User: Which surface of the target does this antibody Fv cover? The target is a helix-turn-helix transcriptional regulator from Rothia.

Target sequence: MPRKGTGKANRFSELLNEEIKVLMTRQSQTLVSMEEQTGISRNRLSKSVYNSESPLNTNELDQLCKALGAKPSEVVRRAERALQYESFALAAYRSDEPKGADEIFE

Starting Fv: VH: QVQLVQSGAEVRKPGASVKVSCKASGDTLLYFTVSWVRQAPGQGLEWMGSIRPAFGDTAYAQKFQGRVTITADESTSTAYMELSSLRSEDTAIYYCARSLTPFTALFSWGKGTLVTVSS VL: DIQMTQSPSTLSASIGDRVTITCRASEGIYEELAWYQQKPGKAPKLLIYKASNLASGAPSRFSGSGSGTDFTLTISSLQPDDFATYYCQQTYLILRTFGGGTKLEIK

Modelled complex:
């Protein structure tokens, strides 16, 4: 049975993808090396982890975390914190900017 | 408007270390990613590394790995960059800059700190 | 690391000219590319983010385009205030890299 795509990543999922990308960079992991370790294709990793066109699914998150020596719970927690801090950052930025300047970040 | 205030100019001898500070005036660095970028006289911009103060995690350009240390003090809303084993080639203006995430544009920059390394 | 190659390194142009500056990434970076303007003695200033989005406060004569490996910054009608050095930066990896810069000079 073909698997239906999950659609575009929401902001939480984008930040979750970014946390995986941070871990890959800190460990000098490439798309090739992660494909070898996880079996997730380079194209799929590029579209999720690097470009955030789509969210990671839970199986992919588990396999990436195992390869990176990370706990999925910690990666999720960091994404939640990043989302919260981004909300605070946007509020602080808007209080310093003239009205209508908020598009610089989305 | 957020202002990034950097510490003053420094002069050092080869082999020494230098530590430059960057403070957000009027709000906090905690919610942002802080990068350090340098520019030697007449040269281009060179990204050195970054920190997320809220997480304490850092990333360093390969060229500076082992010589640069980036830290932050959440209580004072101040980021620091320390460069060790200085050489004359490290003479440059050192900028701090901030972005929303490690992967977004540097929308806010300090004025720069001149570091001169001379024998 | 991803290398960013800007061209030309120096560009002479007259007021009113349409100016195009290019930036090439050594591997695909999608749209994760920023442009900065720097005037002598000043810090860089964000001009374009995510390849094509104009930063707050940047003049509308500036535009960015491209995806993948090839990117352009265009000034539709050059003004005196636009004589500066322009840098691209990939934001695709946490280990960011700048292009070598393009100095835009008055002809």
């Amino acid at each position: 049975m073909p698997r239906k795509g999950t659609g575009k990543a929401n902001r939480f999922s984008e930040l979750l993808n970014e946390e995986i990308k941070v871990l890959m960079t800190r460990q000098s992991q490439t798309l090739v090396s992660m494909e070898e370790q996880t079996g997730i294709s380079r194209n799929r990793l590029s579209k999720s982890v690097y470009n955030s066109e789509s969210p990671l699914n839970t199986n992919e998150l588990d396999q990436l975390c195992k390869a990176l020596g990370a706990k999925p719970s910690e990666v999720v927690r960091r994404a939640e914190r990043a989302l919260q801090y981004e909300s605070f950052a946007l509020a602080a930025y808007r209080s310093d900017e003239p009205k209508g300047a908020d598009e610089i970040f989305e | 408007q957020v202002q990034l205030v950097q510490s003053g100019a420094e002069v050092r001898k080869p082999g020494a270390s230098v530590k430059v500070s960057c403070k957000a005036s009027g709000d906090t660095l905690l919610y942002f990613t802080v990068s350090w970028v340098r520019q030697a006289p007449g040269q281009g911009l060179e990204w050195m590394g970054s920190i997320r103060p809220a997480f304490g995690d850092t990333a360093y350009a390969q060229k500076f790995q082992g010589r640069v240390t980036i830290t932050a003090d959440e209580s004072t809303s101040t980021a620091y960059m320390e460069l060790s084993s200085l050489r004359s080639e490290d003479t440059a203006i050192y900028y701090c800059a901030r972005s929303l995430t490690p992967f977004t544009a540097l929308f806010s920059w300090g004025k720069g700190t001149l570091v001169t390394v001379s024998s | 690391d991803i290398q960013m190659t800007q061209s030309p390194s120096t560009l002479s142009a007259s007021i009113g000219d349409r100016v195009t500056i290019t930036c090439r990434a050594s591997e695909g970076i999608y749209e994760e590319l920023a442009w900065y303007q720097q005037k002598p003695g000043k810090a860089p200033k964000l001009l374009i983010y995510k390849a094509s989005n104009l930063a707050s406060g940047a003049p509308s004569r500036f535009s960015g385009s491209g995806s993948g490996t090839d990117f352009t910054l265009t000034i539709s009608s050059l003004q005196p205030d636009d004589f500066a050095t322009y840098y691209c930066q990939q934001t695709y990896l946490i280990l960011r890299t700048f292009g070598g810069g393009t100095k835009l000079e008055i002809k």

Reply: It covers the helical face bearing E18, E19, K21 and V22, a patch around Y50 and N51, and the helix running from R78 to A89, with further contacts along the C-terminal tail. Every structure and binding outcome here is a computed prediction, not a measurement.

H: and L: mark the binder's heavy and light chains, and target residues have no prefix. Numbering is sequential along each chain. Each mutant is built on and compared with the reference, the best design so far.

User: What does H:F103K+L:Y30H do?

Reply: The modelled interface deteriorates sharply, and no reliable pose emerges. In the reference, H:F103 in CDR-H3 lies against E18, K21 and V22, while L:Y30 in CDR-L1 hydrogen-bonds to S46 and touches N51. Lysine plausibly replaces that broad ring poorly and brings positive charge near K21, but histidine may share the blame.

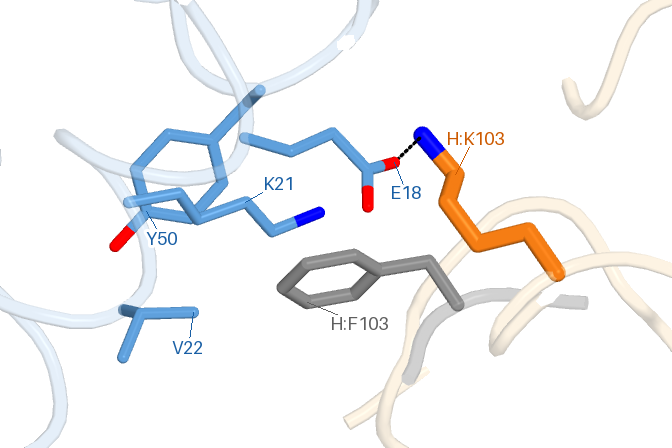
H:F103K near E18, K21, V22 and Y50, with the old side chain gray, the new one orange and target residues blue. Throughout, dashed lines are the polar contacts of just the one model drawn; a bond that most other predictions lack is treated as absent in the text.

User: And L:S56A?

Reply: The modelled interface holds steady. This CDR-L2 residue trades contact with A101 for contact with G100, so its hydroxyl seems dispensable. The reference keeps serine.

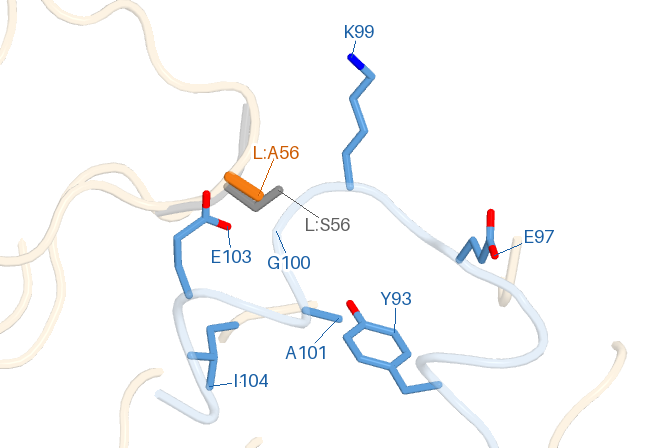
L:S56A beside the target's tail, including G100 and A101.

User: How does H:Y31I+H:L100A+L:S56T fare?

Reply: Here the modelled interface deteriorates. H:Y31 in CDR-H1 spans Y85, F88 and A89, whereas isoleucine misses A89. H:L100 in CDR-H3 gives up F105, and L:T56 finds no lasting partner. Reduced nonpolar coverage is a likely cause, though no single mutation can be blamed.

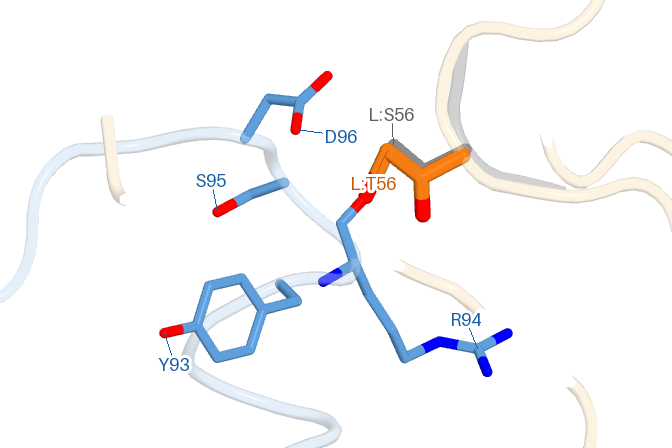
L:S56T near Y93, R94, S95 and D96, with the old binder overlaid on the new pose.

User: What about H:F32Y+H:A54G?

Reply: The modelled interface improves, making this the new reference. H:Y32 rests on A89 as phenylalanine did. In CDR-H2, H:A54 leaned on Y85, while glycine makes a backbone hydrogen bond to R81. H:L30 now reaches Y85, and H:D27 no longer sits near the like-charged D96. Removing the methyl may let the loop settle closer to the helix, but the two mutations are not separated.

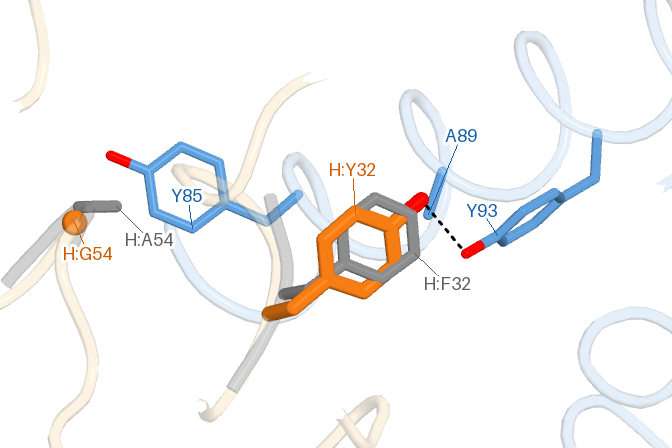
H:F32Y+H:A54G with Y85, A89 and Y93.

User: What happens with H:F103W+H:F107W+L:Y30T?

Reply: The modelled interface deteriorates. H:W103 still covers E18, K21 and V22, and H:W107 in CDR-H3 adds K99 to its contact with Y93. L:T30, however, loses S46 and only grazes N51. The pose moves, breaking the hydrogen bonds from H:T101 to E18 and from the L:Y92 backbone to K21. The bulkier rings may displace the binder, or threonine may be too short.

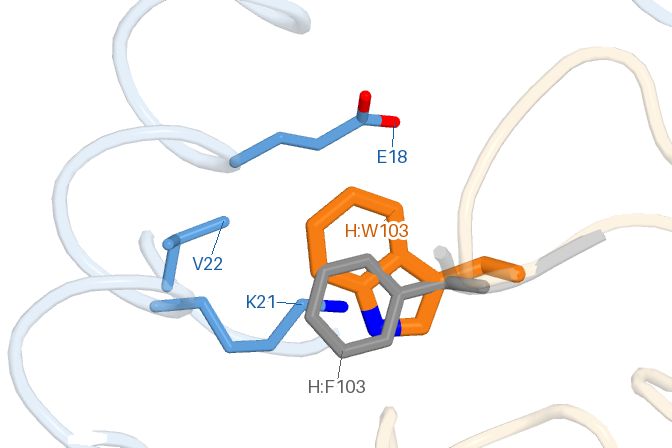
H:F103W against E18, K21 and V22.

User: Does H:F107L+L:Y49N change anything?

Reply: The modelled interface stays about level, so the reference stands. Leucine preserves the contact with Y93. The framework residue L:Y49 loses E103 on becoming asparagine, while H:Y32 gains a hydrogen bond to the A89 backbone. Neither ring seems essential here.

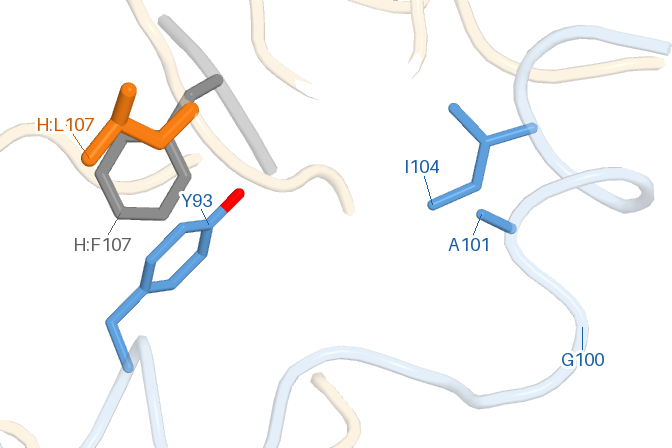
H:F107L with Y93, G100, A101 and I104.

User: And H:Y32V+H:D57W+H:F107Y?

Reply: The modelled interface deteriorates severely, leaving no trustworthy pose. In the reference, H:Y32 touches A89, H:F107 touches Y93, and H:D57 in CDR-H2 forms a salt bridge with R78. Tryptophan removes that charge pairing and adds bulk, a plausible cause, though the other mutations may contribute.

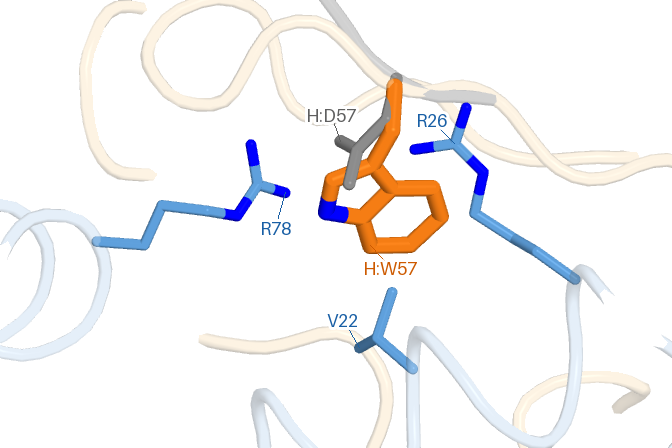
H:D57W near V22, R26 and R78, with the mutant overlaid on the reference pose.

User: What comes of L:Y30F+L:E32K+L:A55Q?

Reply: The modelled interface improves, and all three mutations enter the reference. L:F30 gives up the hydrogen bond to S46 but stays against N51. L:K32, also in CDR-L1, now rests on N51, which glutamate only brushed. L:Q55 in CDR-L2 skims G100 and D102, where alanine had no stable contact. Tail contacts also appear, including H:T104 and L:K50 with E103. Better coverage of N51 may help, as may removing negative charge from a binder facing an acidic tail, but the credit cannot be divided.

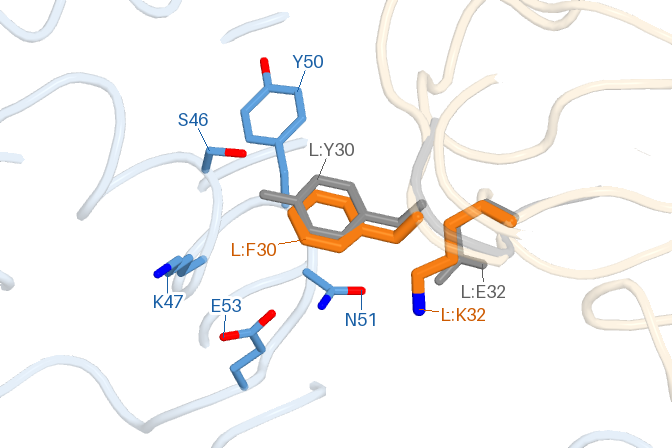
L:Y30F+L:E32K with S46, K47, Y50, N51 and E53.

User: How about H:R52K+L:Y49H+L:S56M?

Reply: With these, the modelled interface deteriorates. H:K52 in CDR-H2 retains arginine's salt bridge with E19 and avoids its closeness to R78. L:Y49 lay along D102, E103 and E106, hydrogen-bonding to E106 and the D102 backbone, whereas histidine merely touches E106. L:M56 swaps a backbone hydrogen bond to D102 for contact with K99. The pose shifts and brings H:D57 near E19, so repulsion may add to the lost bonds.

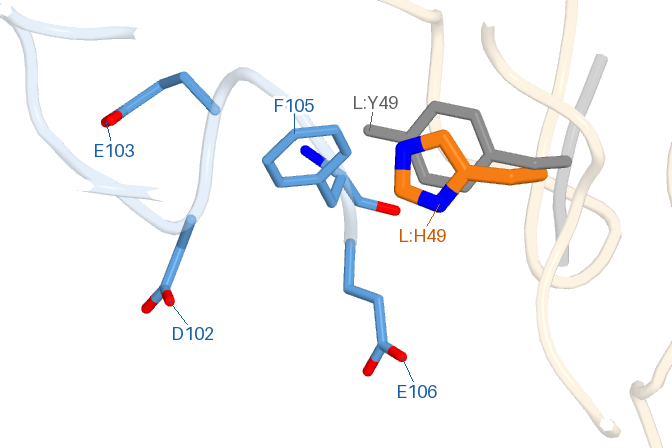
L:Y49H with D102, E103, F105 and E106.

User: What is the result of H:T101E+L:L93T?

Reply: The modelled interface deteriorates. H:T101 in CDR-H3 hydrogen-bonds to E18. Glutamate instead pairs with R11 and touches L15, but sits near the like-charged E86. In CDR-L3, L:L93 rests on Y50, which threonine hardly reaches. The new salt bridge apparently cannot offset the repulsion and lost contacts.

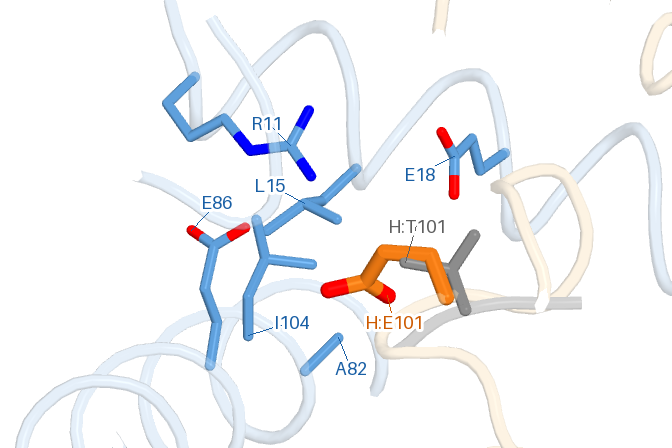
H:T101E among R11, L15, E18, A82, E86 and I104.

User: And H:F107I+L:L95D?

Reply: There is no real change in the modelled interface, and neither mutation is kept. H:I107 touches Y93 where phenylalanine touched G100, and aspartate drops the contact that L:L95 in CDR-L3 makes with T25. The pose shifts and sheds several tail contacts, suggesting that these count for little.

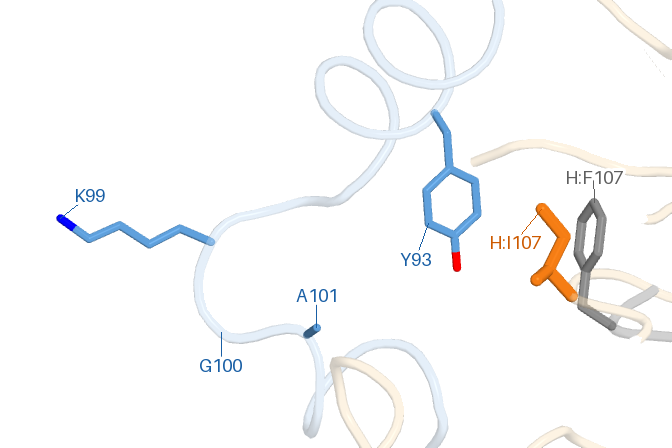
H:F107I with Y93, K99, G100 and A101.

User: What does L:E31H do on its own?

Reply: It leaves the modelled interface much as it is, and the reference stays. This CDR-L1 glutamate only grazes N51, and histidine makes no persistent contact. Although the pose moves, the position looks peripheral.

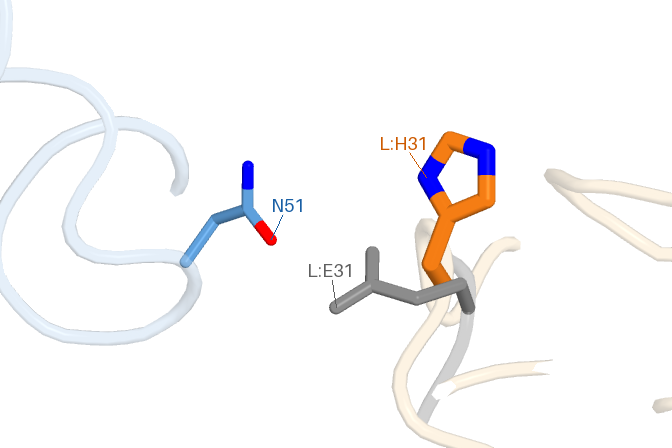
L:E31H near N51.

User: What about H:Y32I+H:F55K+H:F107V?

Reply: The modelled interface deteriorates drastically, with no dependable pose. In the reference, H:F55 in CDR-H2 nestles among R78, R81, A82 and Y85, while H:Y32 meets A89 and H:F107 meets G100. Lysine would replace a well-packed ring with a positive charge between arginines. That is a likely culprit, although both mutants that remove the ring at H:32 lose their pose.

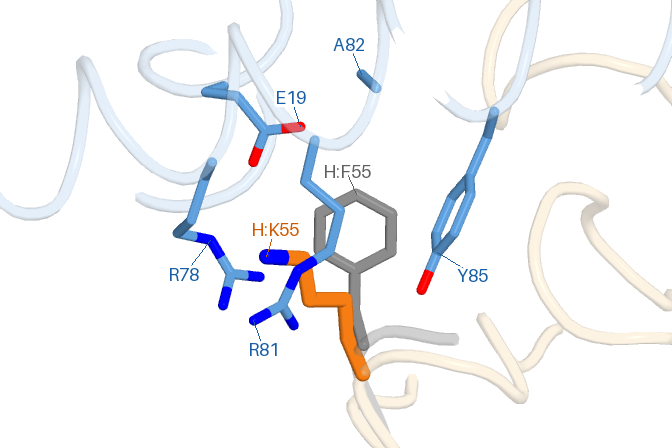
H:F55K near E19, R78, R81, A82 and Y85, with the mutant overlaid on the reference pose.

User: How does H:L30N+L:F30Y compare?

Reply: The modelled interface is essentially unchanged, so neither carries forward. Asparagine in CDR-H1 loosens the contact with Y85, while tyrosine regains the hydrogen bond to S46 and keeps N51. Either both effects are small or they cancel.

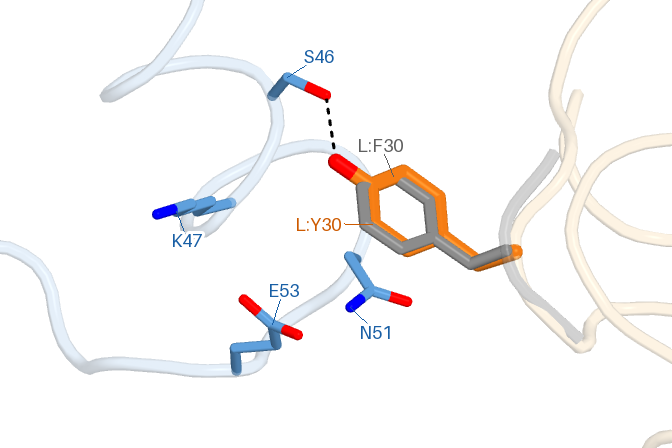
L:F30Y with S46, K47, N51 and E53.

User: And H:L30T+H:G54R+H:L100G?

Reply: The modelled interface deteriorates greatly, and the binder has no credible placement. In the reference, H:L30 touches Y85, H:L100 touches A101 and I104, and the H:G54 backbone hydrogen-bonds to R81 and Y85. Arginine probably crowds that close approach and repels R81, though losing the leucines could matter too.

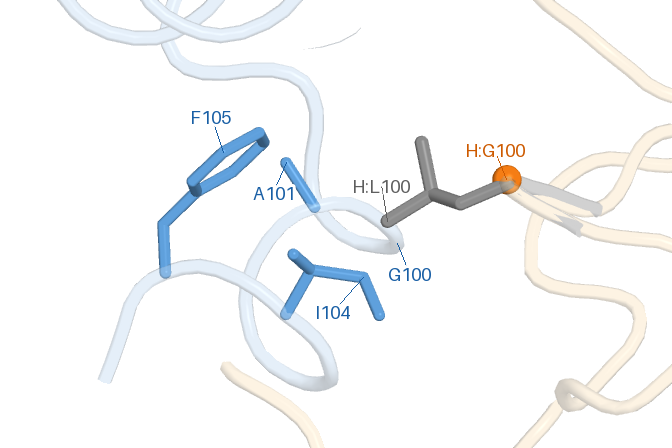
H:L100G near G100, A101, I104 and F105, with the mutant overlaid on the reference pose.

User: What does L:L95N do?

Reply: The modelled interface neither improves nor deteriorates appreciably, and leucine stays. Asparagine loses T25, as aspartate did, which suggests that this contact is optional.

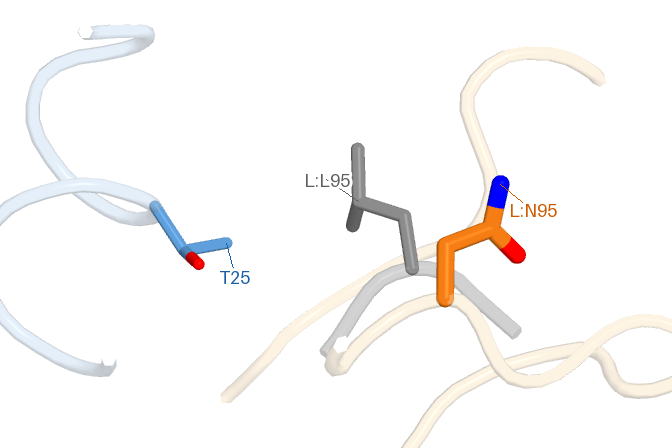
L:L95N beside T25.

User: How does H:L100N+L:F30K turn out?

Reply: The modelled interface deteriorates. H:N100 exchanges nonpolar contact with A101 and I104 for a hydrogen bond to the A101 backbone. L:K30 keeps N51 and adds a salt bridge with E53, but L:K32 loses N51 and H:T101 loses its hydrogen bond to E18. The new polar pairings seem a poor trade for the leucine and the ring.

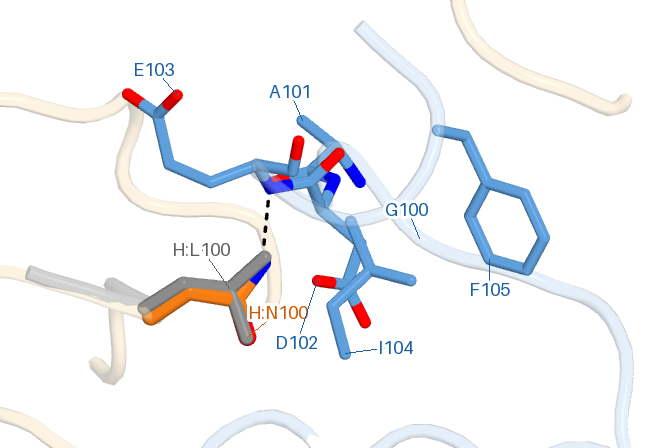
H:L100N beside the tail from G100 to F105.

User: And L:Y92L?

Reply: The modelled interface improves, and this mutant becomes the reference. Leucine in CDR-L3 keeps the backbone hydrogen bond to K21 and the contact with Y50, while giving up tyrosine's hydrogen bond to S46. The pose shifts, H:T101 settles against E18, and H:T104 and H:A105 let go of E103. A smaller nonpolar side chain may fit better beside Y50, but the contacts alone do not explain the gain.

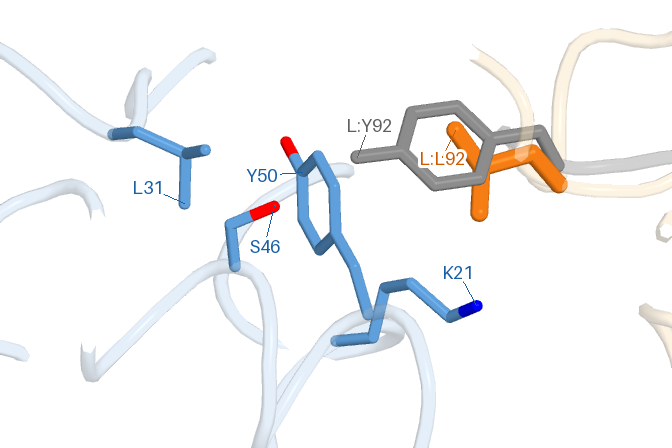
L:Y92L with the target's K21, L31, S46 and Y50.

User: Which design is best overall?

Reply: The current reference, carrying H:F32Y+H:A54G+L:Y30F+L:E32K+L:A55Q+L:Y92L. Its modelled interface improves greatly over the start and is predicted with confidence.

Final Fv: VH: QVQLVQSGAEVRKPGASVKVSCKASGDTLLYYTVSWVRQAPGQGLEWMGSIRPGFGDTAYAQKFQGRVTITADESTSTAYMELSSLRSEDTAIYYCARSLTPFTALFSWGKGTLVTVSS VL: DIQMTQSPSTLSASIGDRVTITCRASEGIFEKLAWYQQKPGKAPKLLIYKASNLQSGAPSRFSGSGSGTDFTLTISSLQPDDFATYYCQQTLLILRTFGGGTKLEIK

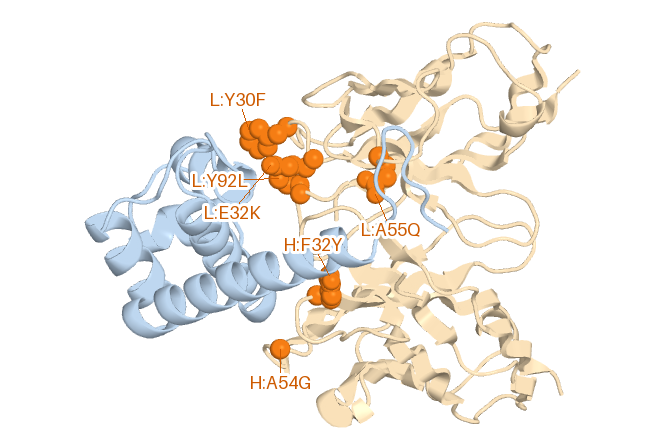
The whole final complex, with the target pale blue, the binder pale orange and side chains that differ from the start as orange spheres.

User: So what does this target want from a binder?

Reply: The predictions favor aromatic cover on its helices: H:F103 over E18, K21 and V22, H:F55 among R78, R81, A82 and Y85, and H:Y31 and H:Y32 toward A89. Around these, they favor glycine at H:54 for a close backbone approach to R81, H:D57 paired with R78, H:R52 paired with E19, and the small, neutral H:T101 bonded to E18.

On the light chain, they favor leucines at L:92 and L:93 against Y50, with a ring at L:30 and lysine at L:32 against N51. Hydrogen bonds to S46 appear optional, and L:31 and L:95 tolerate the substitutions tried. Tail contacts come and go and are absent from the final interface, although every mutant replacing H:L100 fares worse.

The predictions argue against positive charge at H:54, H:55 or H:103, bulk in place of H:D57, an acid at H:101, and sacrificing nonpolar contact for a new salt bridge. Most of this is inferred from combined mutations, and only L:Y92L shows a predicted gain on its own.